# Reading substitutions in a minibinder against a PIN domain-containing protein

The target is a PIN domain-containing protein from Alphaproteobacteria.

Target sequence: MRRLLLDTHILLGLLRRDFDLQFPAISKYFGVGDTIGFVSVATLWEIAIKSRLGKLDVGMALADVPANVKSGGLQILDIEVAHVLHAVDPESPTRDPFDRLLLAQCHVEGLKLVTVDRALVDHPLAFRP

Starting binder: MTPRERRRFQLLHAYFSAAYEEMVAWRAAGGLGQDDEDDDPKGWTFEEYDEFFKDADALLRQQ

This is the structural model for those sequences.
Amino acid sequence: MRRLLLDTHILLGLLRRDFDLQFPAISKYFGVGDTIGFVSVATLWEIAIKSRLGKLDVGMALADVPANVKSGGLQILDIEVAHVLHAVDPESPTRDPFDRLLLAQCHVEGLKLVTVDRALVDHPLAFRP
Amino acid sequence: MTPRERRRFQLLHAYFSAAYEEMVAWRAAGGLGQDDEDDDPKGWTFEEYDEFFKDADALLRQQ
Repeated sequence: MRRLLLDTHILLGLLRRDFDLQFPAISKYFGVGDTIGFVSVATLWEIAIKSRLGKLDVGMALADVPANVKSGGLQILDIEVAHVLHAVDPESPTRDPFDRLLLAQCHVEGLKLVTVDRALVDHPLAFRP
Repeated sequence: MTPRERRRFQLLHAYFSAAYEEMVAWRAAGGLGQDDEDDDPKGWTFEEYDEFFKDADALLRQQ
């Protein structure tokens, strides 16, 4: 059973229903019965911030995003003290606080991060299809 | 806002406050925030932090 945490780019691909075209190497792992996908509350907040700043177009009303995540079969992962306190080893290669938090959640919750970010793809907690 | 939701925002606020101070210290020491460089880690901009803190402060004040 694969337990996967989705970054913002991956989630948006799924929400826009063009995931198979954008991420063909990854898409085969979704829609089969042996994968559990998670979305952090932190990712939802990142979407809200970047959408307001004009850096991201989610393609739907922000109020609809949580329902669409759940209807897509994804679980929303809350933020716990253990996630905040965990020092990721090896450290995040970026200073993006969401990246750092997602990697910590992956370690604590036994997940792998699905990402196409060149800075993150080689991290041991990143999912390698 | 529920107590669980309030706890979540308090944790995020603390986490992002620490990240912000780290970014400020890094810039003061001569570091530069760069986007889209292959070898450079990416960080958040001041504008992104500002939006986050506005949201967190507004939500936490609602009690």

Nothing here comes from an experiment: all structures and effects on binding are computed predictions.

## 1. What do Y15→I and E48→P do to the starting binder?

The variant ranks far worse, so the starting design remains the parent, the design to beat. In the parent, binder Y15 lies against target V84, R100 and L101 and hydrogen-bonds to the L101 backbone, while binder E48 pairs with target K55. The variant cannot be placed reliably. Isoleucine lacks tyrosine's reach and hydroxyl, and proline may disturb the second helix, so either could be responsible.

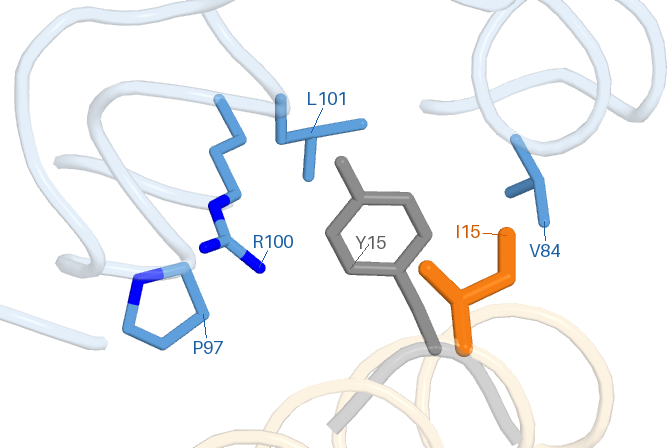
Y15→I overlaid on the parent's pose near target V84, P97, R100 and L101, with the old side chain gray, the new one orange and target residues blue. These views use one predicted model apiece and draw its polar contacts as dashes; the text follows the consensus of the predictions, so the two can differ.

## 2. How does the binder fare with E22→L and W44→N?

It ranks worse, and its pose is uncertain. In the parent, E22 on the first helix forms a salt bridge with target R100, and loop residue W44 rests against target P97 and F98. Losing the charge, the large ring or both probably accounts for the drop.

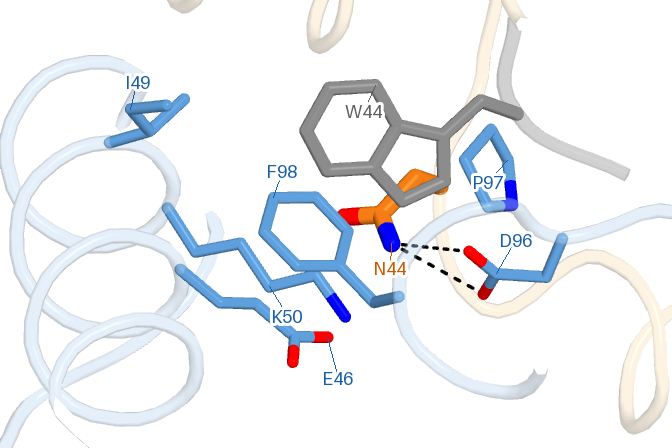
W44→N beside target I49, K50, P97 and F98.

## 3. What follows from R8→N in the first helix?

The modelled interaction gets stronger, and this variant becomes the parent. Arginine makes a salt bridge with target D78. Asparagine instead fits against target V41 and D78 and hydrogen-bonds to D78 and the I79 backbone. A short amide seems to suit this spot, although contacts around target W45 also rearrange.

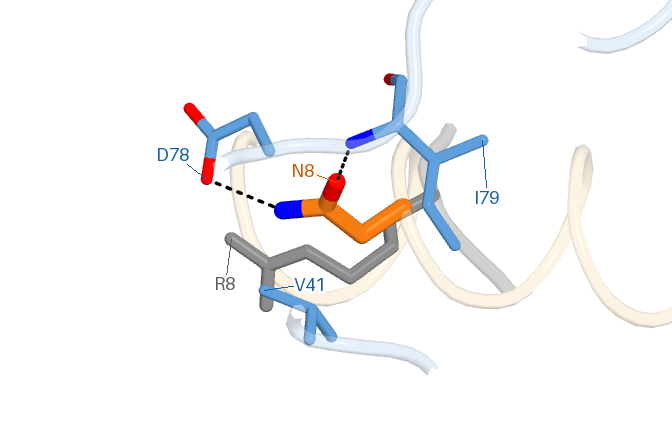
R8→N beside target V41, D78 and I79.

## 4. What does the charge reversal E47→R do?

The design ranks better, and R47 is carried forward. This second-helix position keeps touching target L53 but gives up a salt bridge with target K55, while binder W44 gains a hydrogen bond to target D96. The contacts offer no clear explanation for the gain.

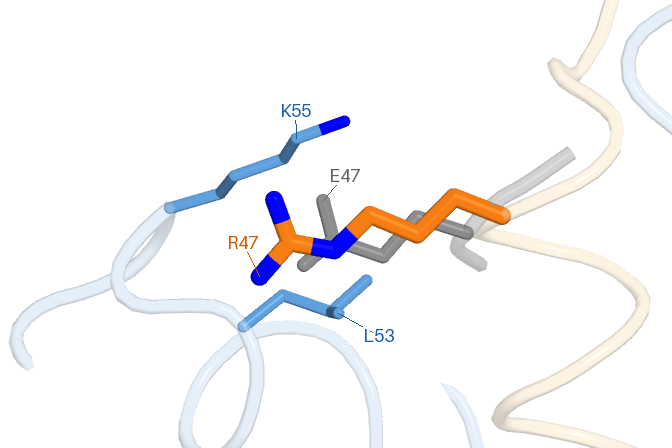
E47→R beside target L53 and K55.

## 5. What happens when G43→A accompanies R47→E?

The modelled interaction gets much weaker, and the parent stays. Binder A43 meets target R95, and E47 again pairs with target K55, but binder K42 loses its backbone hydrogen bonds to target R95 and D96. Both the loop shift and the reversal of the previous substitution may contribute.

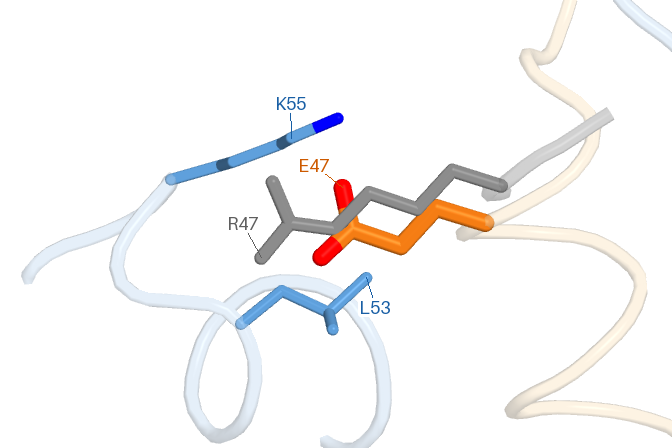
R47→E beside target L53 and K55.

## 6. How does the loop respond to G43→P?

This variant ranks far worse. Proline only grazes target R95, binder D40 and K42 lose polar contacts with that arginine, and binder W44 loses its hydrogen bond to target D96. A rigid ring here probably bends the loop out of register.

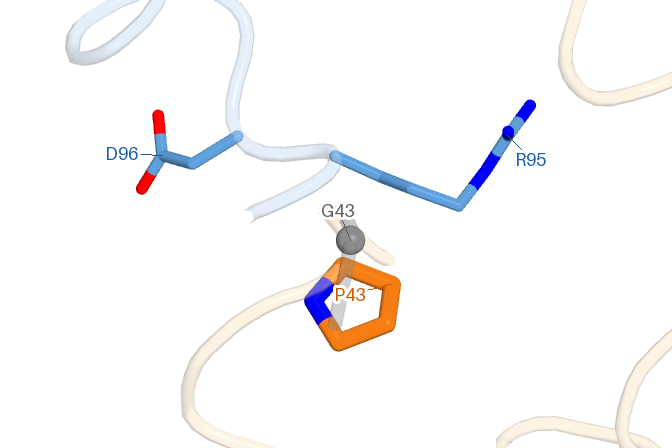
G43→P near target R95 and D96.

## 7. What is the combined effect of F9→L, F16→M and D55→V?

The modelled interaction becomes much stronger, and all three are kept. On the first helix, L9 still touches target W45, and M16 still touches target P97 and F98. On the second, V55 trades a salt bridge with target R52 for added contact with target I49, staying against W45 and R52. Binder Y15 also gains hydrogen bonds to target R100 and the P97 backbone. Valine plausibly suits this largely nonpolar patch, but no substitution can be credited alone.

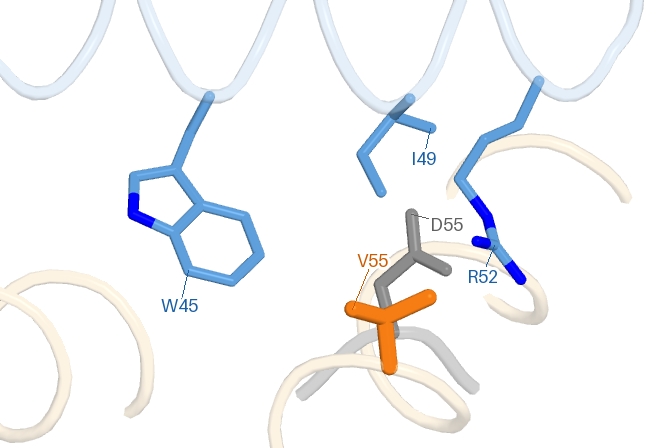
D55→V beside target W45, I49 and R52.

## 8. Where do N8→Q and M16→Y leave the design?

It ranks worse than the parent. Binder Q8 keeps the hydrogen bond to the target's I79 backbone but loses the one to D78, along with the V41 contact. Binder Y16 touches the same residues as methionine, yet neighboring Y15 loses its newly gained hydrogen bonds, perhaps displaced by the bulkier ring.

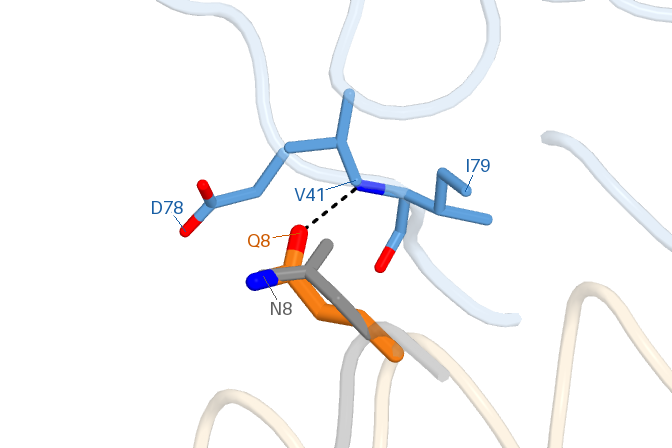
N8→Q beside target V41, D78 and I79.

## 9. What does D39→P do in the loop?

The ranking is essentially unchanged, and the parent is retained. Neither aspartate nor proline makes lasting contact with the target here, which fits the lack of effect.

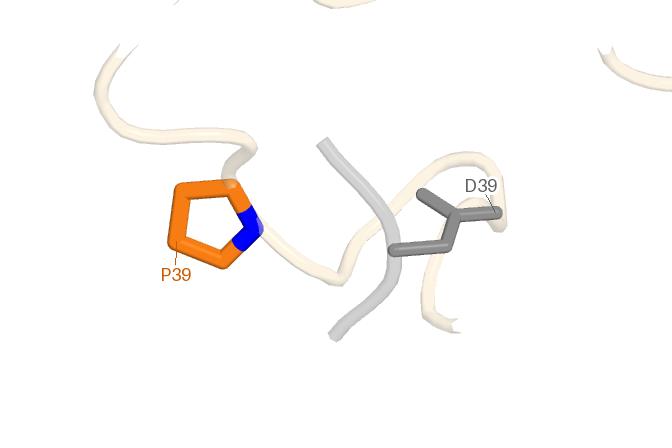
D39→P, with the parent overlaid on the variant's pose and no target residue close enough to draw.

## 10. What about D39→P together with G43→A?

The pair ranks better and gives the new parent. Binder A43 settles against target R95, which also gains a salt bridge from binder D38 and a hydrogen bond to its backbone from binder D40. Since P39 alone is neutral, alanine makes the difference in this background. Its presence in the much poorer variant 5 suggests that its value depends on context, perhaps on a loop stiffened by proline.

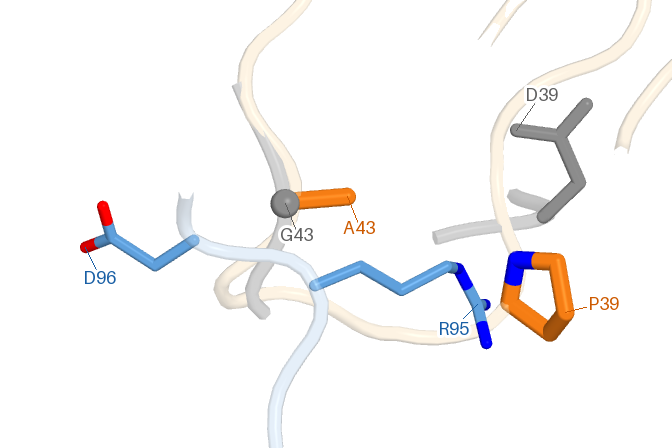
G43→A and D39→P near target R95 and D96.

## 11. How do N8→Y, K42→N and R47→E compare with the parent?

They weaken the modelled interaction. Binder Y8 touches target V41, D78 and I79 without asparagine's hydrogen bonds. In the loop, K42 has salt bridges to target D99 and D117, whereas N42 offers only a hydrogen bond to D117. Binder E47 regains target K55, which apparently does not compensate.

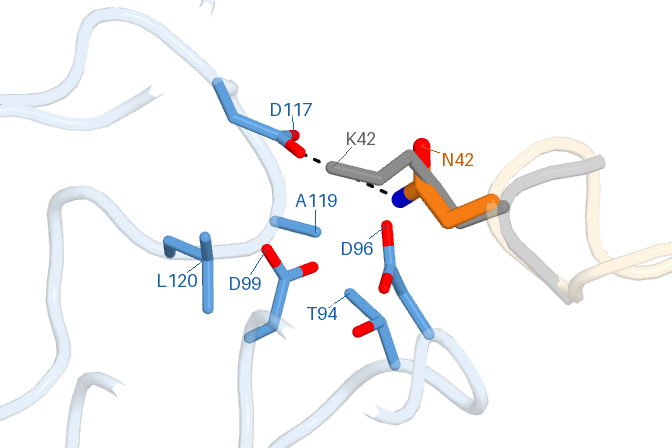
K42→N near target T94, D96, D99 and D117.

## 12. What comes of pairing N8→Y with R47→W?

The result ranks worse. Tyrosine again forfeits the hydrogen bonds to target D78 and I79, and tryptophan only brushes target L53, where arginine sits snugly. The repeated loss suggests that position 8 benefits from an amide, though Y8 is not tested alone.

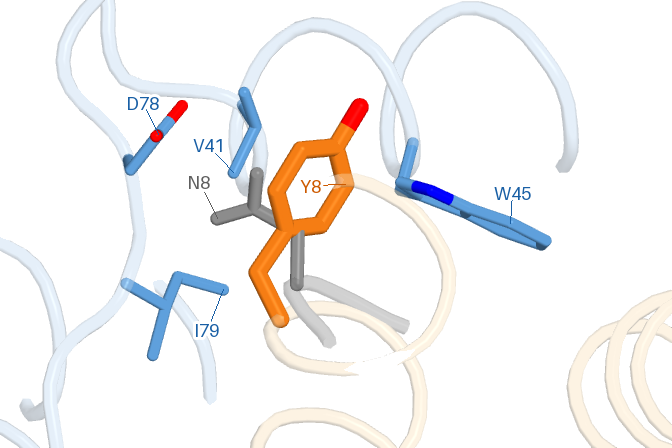
N8→Y beside target V41, W45, D78 and I79.

## 13. How does a variant with N8→Q, W26→Y and E51→Q rank?

It ranks about level with the parent, which stays. This time Q8 hydrogen-bonds to both target D78 and I79, though it still misses V41. Binder Y26, on the first helix, adds a hydrogen bond to target R95, while Q51, on the second, touches target R52 without the former salt bridge. These conservative changes may each matter little, or may cancel.

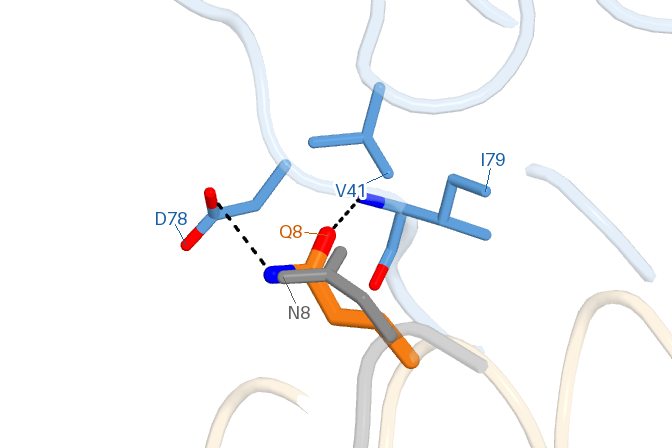
N8→Q with target V41, D78 and I79.

## 14. What results from H13→Y, K42→G and E51→Q?

The modelled interaction gets weaker. Binder position 13 stays off the interface, and Q51 again lacks the salt bridge to target R52. Glycine removes lysine's salt bridges to target D99 and D117, and binder D38 and D40 lose their bonds to target R95. Because Q51 is tolerated in variant 13, losing K42 is the likelier cause.

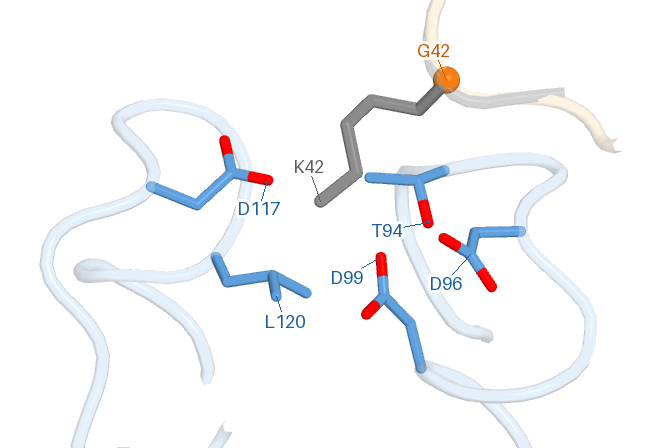
K42→G near target T94, D96, D99 and D117.

## 15. What do L12→F, Y15→R and E22→R do on the first helix?

Together they rank far worse. Binder F12 reaches further, to target F98 and L101, but R15 loses tyrosine's contact with target P97 and makes different hydrogen bonds. Binder R22 replaces a salt bridge to target R100 with a like charge. Repulsion between R100 and the new arginines is a plausible cause.

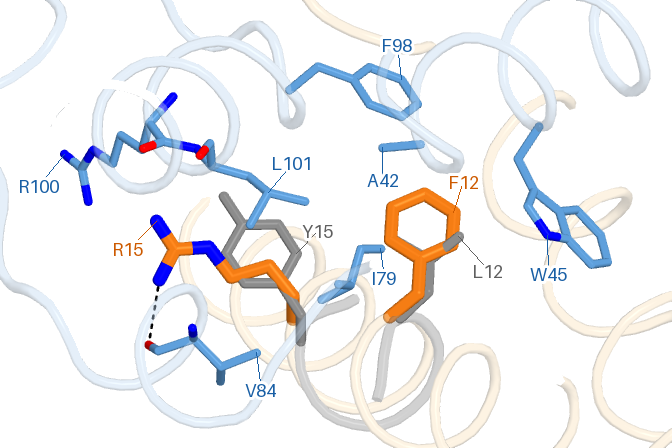
Y15→R and L12→F among target W45, I79, V84, F98, R100 and L101.

## 16. What is the effect of L11→I, A14→P and R47→E?

The modelled interaction holds about steady, and none is kept. On the first helix, I11 covers the same target residues as leucine (I79, E80, V81 and V84), and position 14 stays clear of the target. Binder E47 pairs with target K55 again. A helical proline and the reversal of variant 4 might both be expected to cost something, and the contacts leave the even result unexplained.

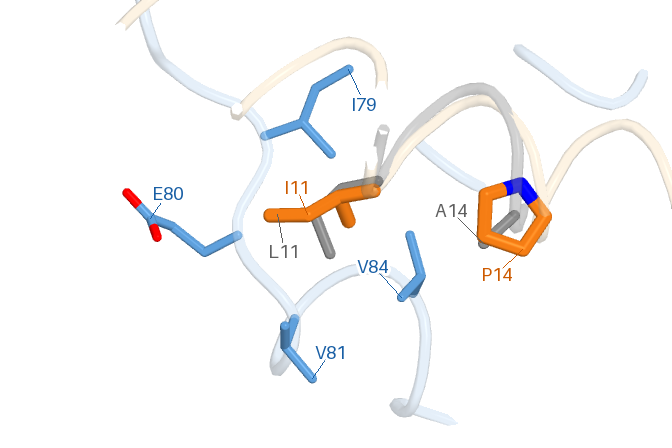
L11→I and A14→P with target I79, E80, V81 and V84.

## 17. How does P39→Q fare?

It ranks worse. Proline makes only glancing contact with target R95 and glutamine makes no stable contact, yet binder D38 loses its salt bridge to R95. With A43 present, proline probably helps by shaping the loop for its neighbors.

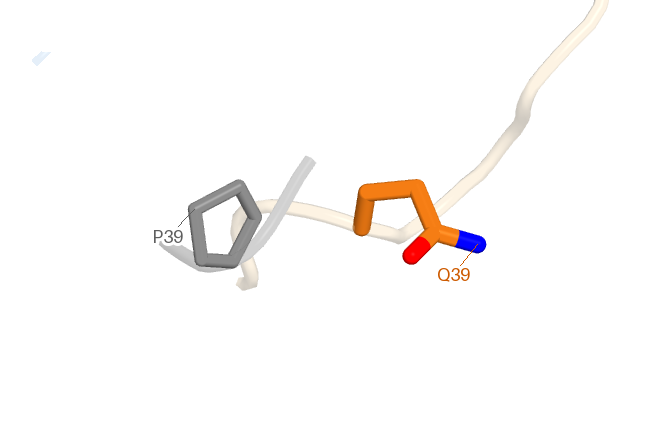
P39→Q, with the parent overlaid on the variant's pose and no target residue near enough to show.

## 18. What does L12→I do?

The ranking hardly moves, and leucine stays. Isoleucine keeps the contacts with target A42, W45 and I79 and adds F98, so either aliphatic shape seems adequate.

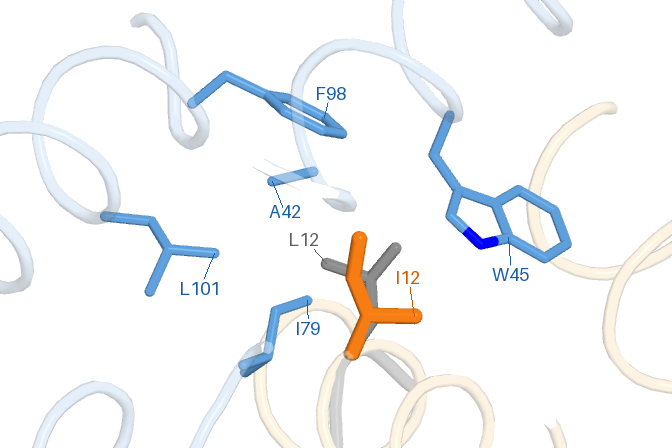
L12→I among target A42, W45, I79, F98 and L101.

## What this target wants from a binder

Variant 10 is the best overall and ranks far better than the start, with a confidently predicted interface. It carries R8→N, F9→L, F16→M, D39→P, G43→A, E47→R and D55→V.

Final binder: MTPRERRNLQLLHAYMSAAYEEMVAWRAAGGLGQDDEDPDPKAWTFREYDEFFKVADALLRQQ

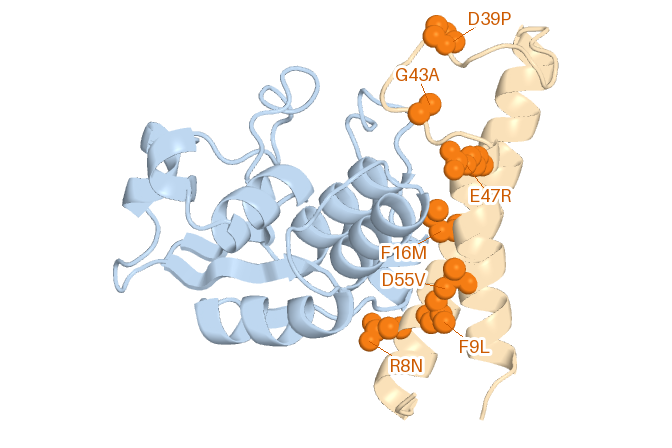
The final complex, with the target pale blue, the binder pale orange and side chains that differ from the start as orange spheres.

The predictions favor a nonpolar center. Binder L9, L12, F52, V55 and L59 surround target W45, L11 covers target I79 and V84, and M16 and W44 meet target P97 and F98. Isoleucine appears acceptable at binder positions 11 and 12.

Around that center, they favor well-matched polar groups: an amide at binder position 8 for target D78 and the I79 backbone, tyrosine at 15 for target P97, R100 and L101, glutamate at 22 for target R100, and lysine at 42 for target D99 and D117. In the binder's loop, P39 with A43 appears to bring D38 and D40 to target R95. Arginine outranks glutamate at binder position 47 when compared alone, for unclear reasons.

The predictions disfavor proline at binder position 43. On the less certain evidence of combined substitutions, they also argue against proline at 48, tyrosine at 8 or 16, positive charge beside target R100, and replacing binder Y15, K42 or W44.